Interviewer: The target is a DUF3806 domain-containing protein from Bacilli.

Target sequence: MKLDTRVEKALQDINFVKRYEALSHTFSRIRTPKEEALDYYDGDFLMEIVELLGYKAQYDKRERFFHIDLEEIGNFRFGFHFALEYGRLELIWVAYEGDKVVLGSPWTRYPRLMIARDYIIKQPIISDYVDFRDVMKIAFDMYEEFKQAFLKAAAGDEE

Starting minibinder sequence: QSLEDRPEATQAFVLFRRARRQLLREATAAARAAAGGGDYDFDAVVEDVWSNSGELDPIFDFPGQ

The predicted pose of the binder on its target:
Amino acid sequence: MKLDTRVEKALQDINFVKRYEALSHTFSRIRTPKEEALDYYDGDFLMEIVELLGYKAQYDKRERFFHIDLEEIGNFRFGFHFALEYGRLELIWVAYEGDKVVLGSPWTRYPRLMIARDYIIKQPIISDYVDFRDVMKIAFDMYEEFKQAFLKAAAGDEE
Amino acid sequence: QSLEDRPEATQAFVLFRRARRQLLREATAAARAAAGGGDYDFDAVVEDVWSNSGELDPIFDFPGQ
Repeated sequence: MKLDTRVEKALQDINFVKRYEALSHTFSRIRTPKEEALDYYDGDFLMEIVELLGYKAQYDKRERFFHIDLEEIGNFRFGFHFALEYGRLELIWVAYEGDKVVLGSPWTRYPRLMIARDYIIKQPIISDYVDFRDVMKIAFDMYEEFKQAFLKAAAGDEE
Repeated sequence: QSLEDRPEATQAFVLFRRARRQLLREATAAARAAAGGGDYDFDAVVEDVWSNSGELDPIFDFPGQ
């Protein structure tokens, strides 16, 4: 199975793998031992932090994850799901072309699909709400760059 | 809202997360059995499950397409 070629091009253009490796290295288990991880959190506060970053957050109580509203740009819709479990922050970009899913894999899958099946980049470990804010700020900046790089690849021209 | 009414990528993600929770339950039970019912390192179990479930993909292994 492969990433959509426009997705793969966009991930390459924003230097996704190196940026994710840097994030994983900075927010590591070495930096944050298990007893210091944010295992118990206030979900409303996480949503407030995301809203201060400029995104409307919603929480799925049943499945215990967060997401922002889908953003429509032309024939595409973009989204971002995230979850914090056992101090680990799971990050998932979503993209649709019309009704077709173009991207919905978590970040941990992108290097495995682009480089090698066993290319592991660990999820960031969150010690407190400051860590959460810092990681999500970087992740949302990358998300905005990804959307633009993907739209450029989809158009086949400079945009 | 039922799972069936959610967008396709969300359905796939939900099914993937449910499968990972089941893997965690199974790995926890195995770790407890290996420890003879005594203490075990739950964080190491989580780390193993999260690393091993990295071969699963919501879109390719849990399609709604």

Designer: All structures and binding outcomes here are computed predictions, not laboratory measurements.

Interviewer: What does R17→K do in the binder's first helix?

Designer: R17 forms salt bridges with target E85 and E90 and hydrogen bonds to the backbone of E63 and R64. With lysine, predicted affinity is about the same, so the parent sequence stays. K17 keeps the E85 bridge and rests against target F65, suggesting that arginine's wider network is dispensable.

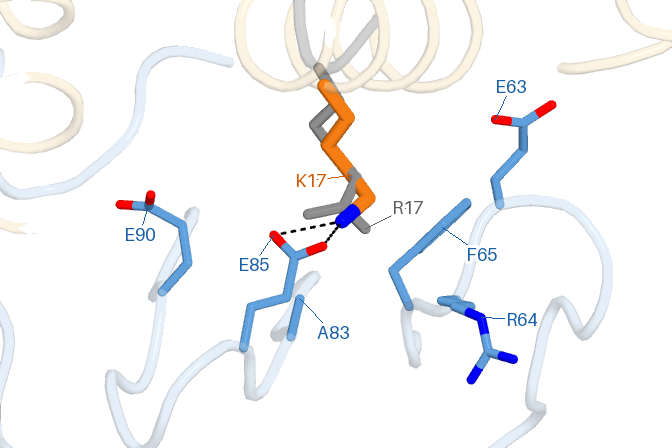
R17→K, with the old side chain in gray, the new in orange, and target residues including F65, E85 and E90 in blue. In every panel, a dashed line is a polar contact in that particular model; some don't hold up in repeat predictions, and the text doesn't count them.

Interviewer: And L24→I, further along that helix?

Designer: L24 lies against target Y86. The substitution is predicted to impair binding and is dropped. Isoleucine still meets Y86, so the contacts don't explain the loss.

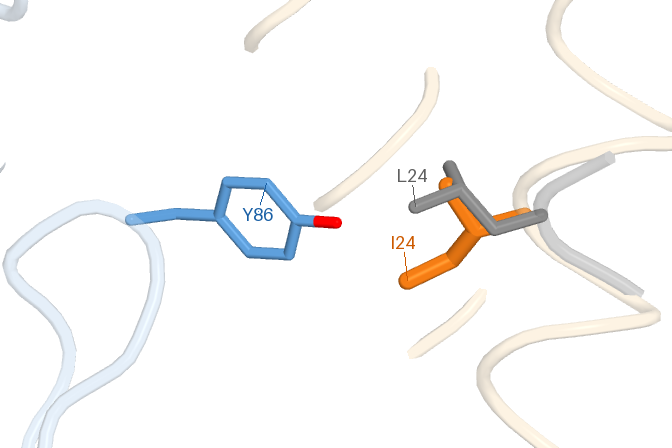
L24→I beside target Y86.

Interviewer: What about W50→D in the second helix?

Designer: W50 sits against target Y86 and R88 and hydrogen bonds to Q123. Predicted affinity decreases sharply, so tryptophan stays. The mutant has no reliable bound arrangement, probably because a small, charged side chain cannot cover the surface the large ring does.

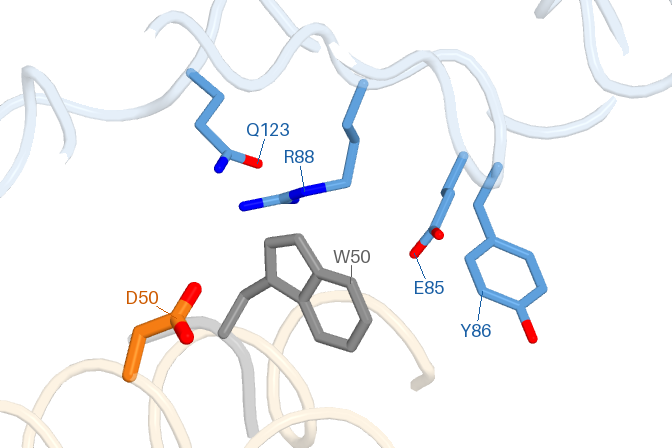
W50→D with target E85, Y86, R88 and Q123.

Interviewer: How does R17→Y fare?

Designer: This again removes the arginine that pairs with target E85 and E90. The modelled interaction is about as strong as before, and the parent sequence is retained. Tyrosine lies on target F65 and A83, so nonpolar contact may make up for the missing salt bridges.

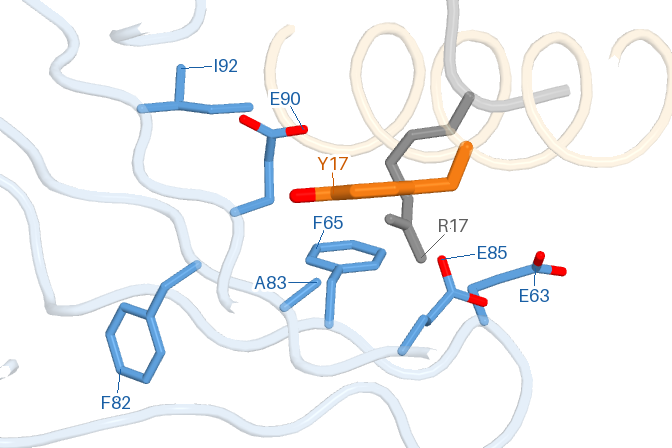
R17→Y with target F65, A83, E85 and E90.

Interviewer: Suppose R17→P, R20→L and L56→F come together?

Designer: Both first-helix arginines pair with target E85 and E90, while L56 in the second helix only grazes target R109. The combination is predicted to diminish binding greatly and is discarded. The mutant cannot be placed with confidence. Proline may disrupt the helix, and losing both positive charges may hurt, but the effects cannot be separated.

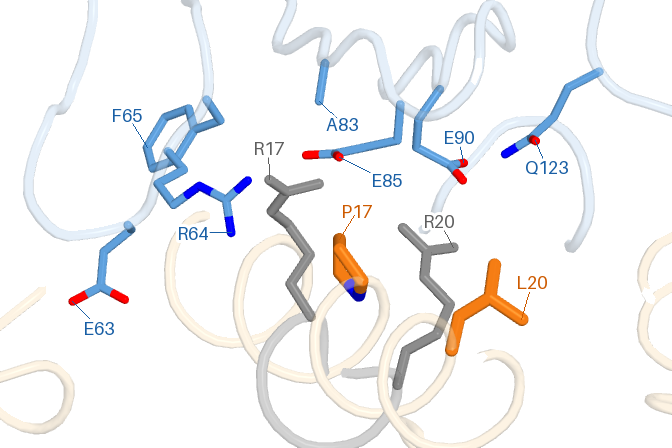
R17→P and R20→L near target F65, E85 and E90.

Interviewer: What happens with V14→N?

Designer: V14, in the first helix, nestles against target E63 and F65. The modelled interaction gets far weaker, so valine remains. No dependable complex emerges. A polar amide is likely a poor substitute for valine's methyl groups beside that aromatic ring.

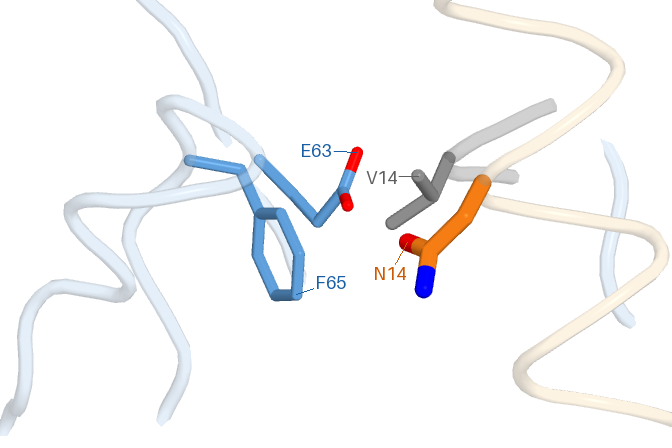
V14→N beside target E63 and F65.

Interviewer: And the mutant combining F13→E, V14→K and F42→M?

Designer: In the first helix, F13 contacts target F65, H81 and I92, and V14 contacts target E63 and F65. F42, in the second, meets target Y86. Predicted affinity decreases steeply, and none of these is kept. The binder's placement becomes uncertain. Putting charges on a largely nonpolar patch is a plausible cause, though no single substitution can be blamed.

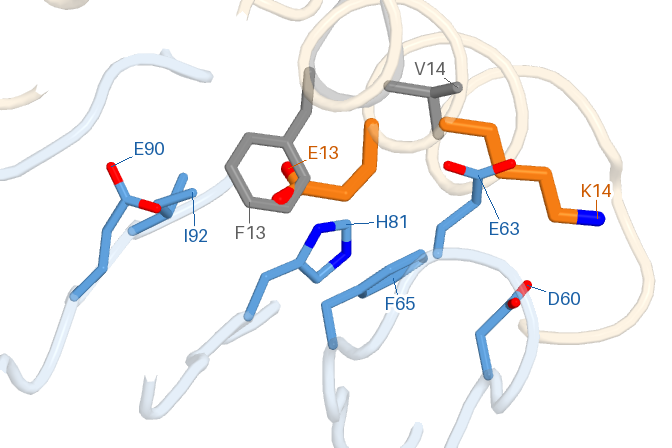
F13→E and V14→K with target E63, F65, H81 and I92.

Interviewer: What does E47→L do in the second helix?

Designer: E47 makes salt bridges with target R88 and K122. Leucine is predicted to impair binding severely and is rejected. It still touches K122, but both bridges disappear, as does the one between binder D41 and target K34. This basic patch seems to need a polar partner.

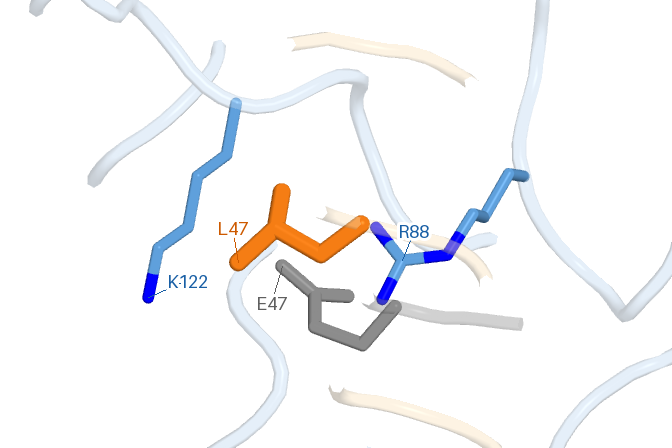
E47→L with target R88 and K122.

Interviewer: What about shortening a side chain, with E8→D?

Designer: E8, early in the first helix, leans on target V101. The modelled interaction gets weaker, so the parent sequence stands. Aspartate loses V101 and merely brushes target Y96, while neighboring binder residues lose contacts with target D60, H81 and Y96. With the charge unchanged, the shorter chain's poorer packing is a likely cause.

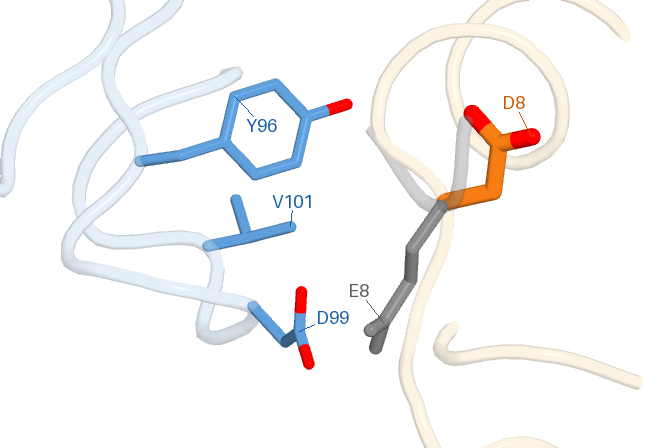
E8→D near target Y96, D99 and V101.

Interviewer: How about S51→Q?

Designer: S51, in the second helix, has a backbone hydrogen bond with target R112. Glutamine is predicted to improve binding, and this mutant becomes the parent sequence. Q51 makes only glancing contact with target R112 and I120, which hardly explains the gain. Glutamine's greater preference for helices may contribute.

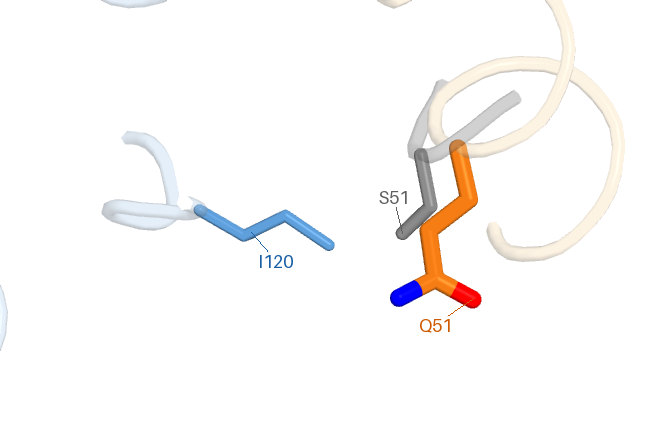
S51→Q beside target I120.

Interviewer: On that background, what does E8→P do?

Designer: Here E8 touches target V101 and has a backbone hydrogen bond with target Y96. Predicted affinity increases, so proline joins the parent sequence. Its ring fits against both Y96 and V101. Nonpolar packing probably suits this spot, and proline is often well tolerated at the start of a helix.

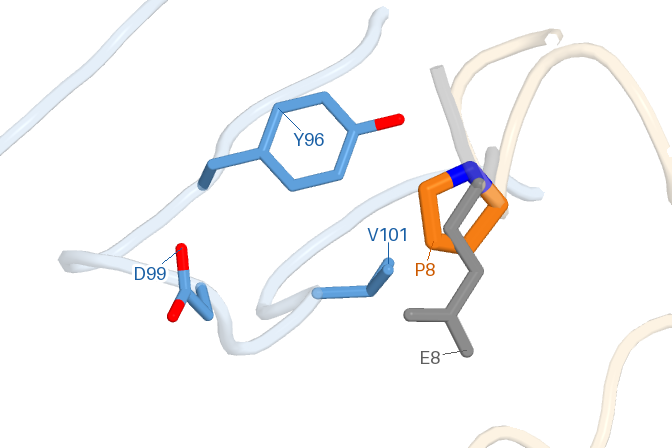
E8→P near target Y96, D99 and V101.

Interviewer: What comes of R17→L, E47→D and P58→S together?

Designer: R17 pairs with target E85 and bonds to the backbone of E63 and R64. E47 bridges to target R88 and K122, while P58, in the second helix, has no persistent partner. The trio is predicted to boost binding, and all three are carried forward.

L17 settles on target F65 and A83, D47 pairs with target R29 and R88, and S58 remains unengaged. Binder F13 also gains contact with target F82 and A83. Better nonpolar packing around the first helix may help, but no substitution can take the credit alone.

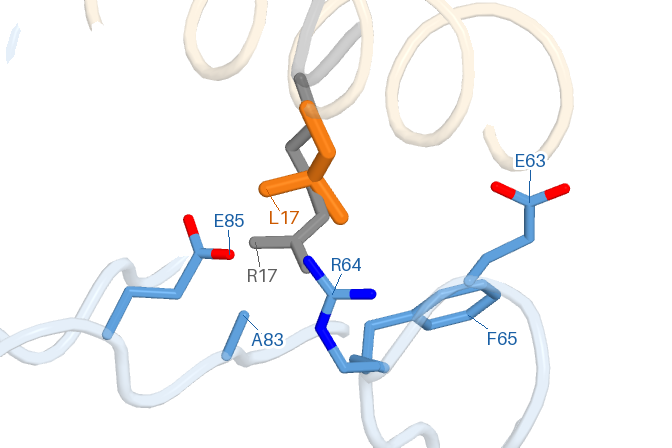
R17→L with target E63, R64, F65, A83 and E85.

Interviewer: What if D47→N then removes that charge?

Designer: D47 has salt bridges with target R29 and R88. Predicted affinity holds about level, and aspartate stays. Asparagine hydrogen bonds to R88. Taken with the earlier leucine mutant, this suggests that a polar contact matters more here than a full charge.

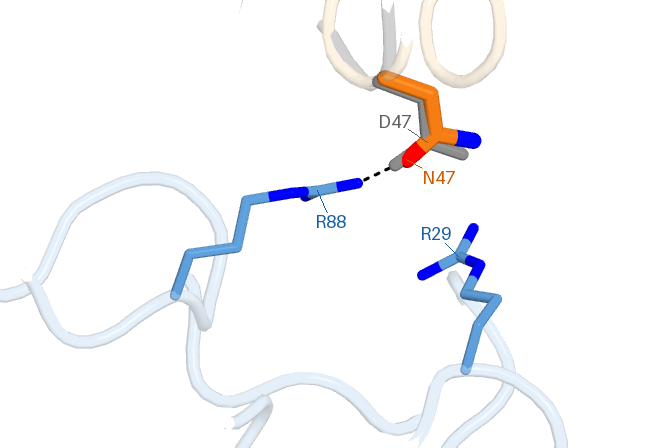
D47→N with target R29 and R88.

Interviewer: And adding a charge, with S53→D?

Designer: S53, in the second helix, only skims target Q123. The modelled interaction is essentially unchanged, so serine is retained. Aspartate hydrogen bonds to Q123 but sits near the negative charge of target E90, and the two effects may cancel.

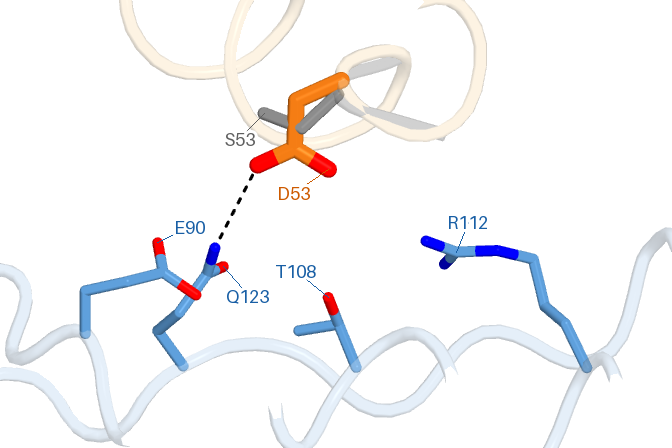
S53→D with target E90, T108, R112 and Q123.

Interviewer: What does R6→L change?

Designer: R6, in the loop before the first helix, forms a salt bridge with target D60. Predicted binding is much the same, and the parent sequence stays. Leucine finds no lasting contact, so the bridge probably adds little, as is common for ion pairs exposed to water.

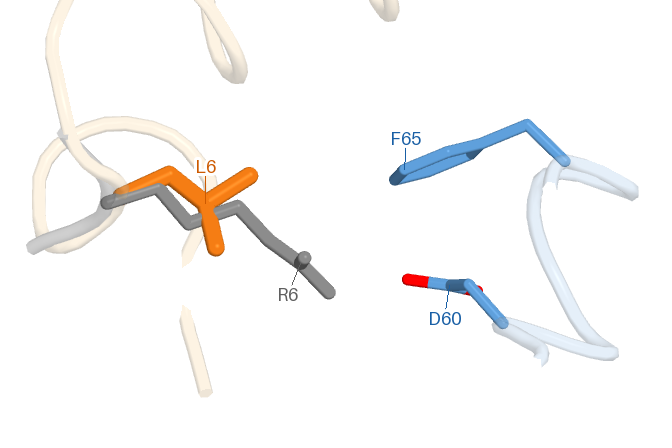
R6→L near target D60 and F65.

Interviewer: How does the mutant with A9→F, T10→M and D61→V compare?

Designer: In the first helix, A9 touches target V94 and has a backbone hydrogen bond with Y96, while T10 meets target F65 and hydrogen bonds to H81. D61, in the tail, contacts target M1 and pairs with R109. Together the substitutions are predicted to diminish binding, so they are dropped.

F9 reaches target H81, I92, V94 and G104, M10 meets target F65 and H67, and V61 keeps only target M1. Binder P8 loses its hold on target Y96 and V101. The added bulk may shift the helix, or the lost polar bonds may matter, but this mutant cannot tell us which.

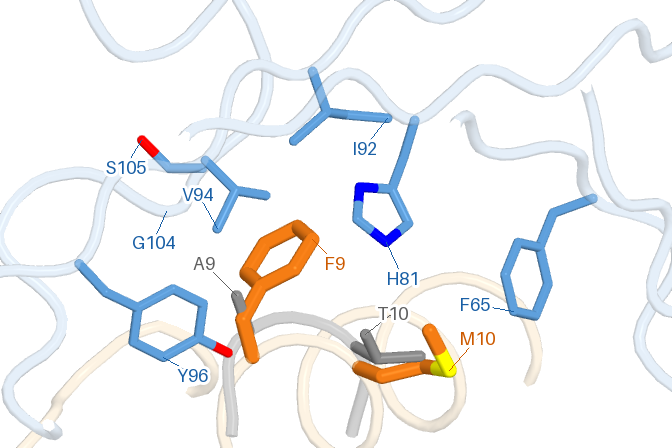
A9→F and T10→M with target F65, H81, I92, V94 and Y96.

Interviewer: What about R20→K in the first helix?

Designer: R20 bridges to both target E85 and E90. Predicted affinity decreases, so arginine stays. Lysine pairs only with E90, and binder F13 loses contact with target A83. Arginine's broad, forked end probably spans the two acids better than a single amino group can.

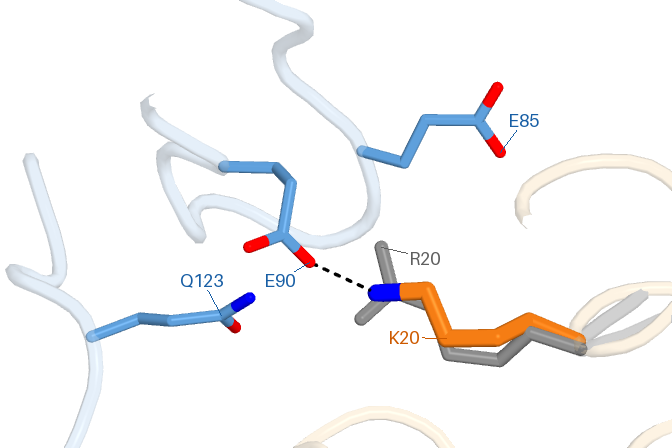
R20→K with target E85, E90 and Q123.

Interviewer: And P8→V?

Designer: P8 rests on target Y96 and V101. The modelled interaction keeps roughly the same strength, and proline remains. Valine preserves the V101 contact and has a backbone hydrogen bond with Y96. A compact nonpolar side chain seems sufficient, with or without a ring.

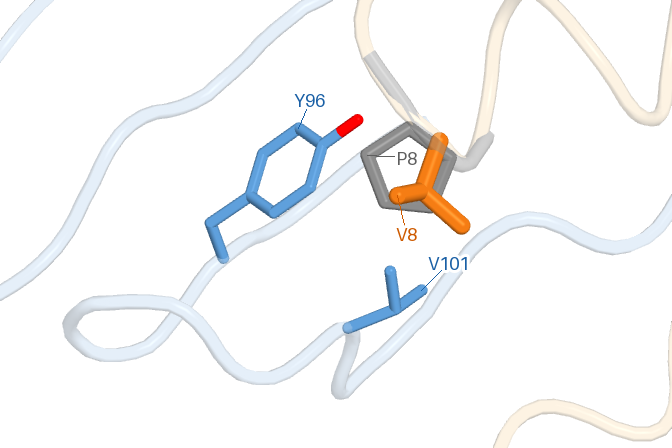
P8→V beside target Y96 and V101.

Interviewer: Which design comes out best overall?

Designer: The one carrying E8→P, R17→L, E47→D, S51→Q and P58→S. It is predicted to bind far better than the starting sequence, and its interface is modelled with confidence.

Final sequence: QSLEDRPPATQAFVLFLRARRQLLREATAAARAAAGGGDYDFDAVVDDVWQNSGELDSIFDFPGQ

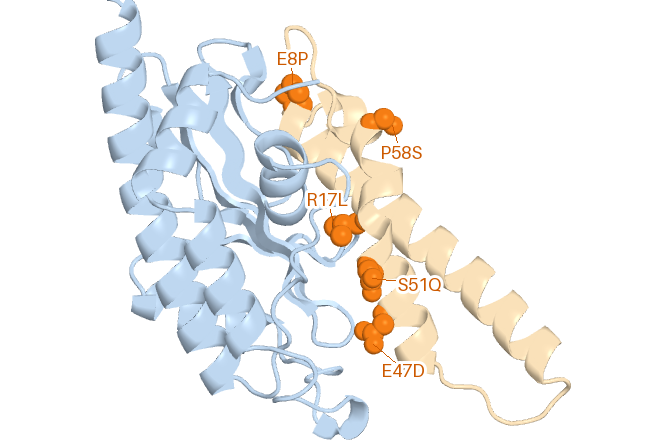
The whole final complex, with the target in pale blue, the binder in pale orange and side chains that differ from the start as orange spheres.

Interviewer: So what does this target want from a binder?

Designer: The predictions favor a first helix that lays nonpolar side chains over target F65, H81, A83 and I92. Binder F13, V14 and L17 fill that role, although position 17 also accepts arginine, lysine or tyrosine. Binder position 8 does best with proline or valine against target V101, and position 20 with arginine spanning target E85 and E90. At binder position 24, leucine is preferred to isoleucine against target Y86.

On the binder's second helix, they favor the large ring of W50 against target Y86 and R88, an acid or amide at position 47 facing target R88, and glutamine over serine at position 51.

In the binder, the predictions argue against asparagine at 14, leucine at 47 and aspartate at 8 or 50. Less certainly, since these appear only in combinations, they also disfavor charges at 13 and 14, a mid-helix proline at 17, and extra bulk at 9 and 10.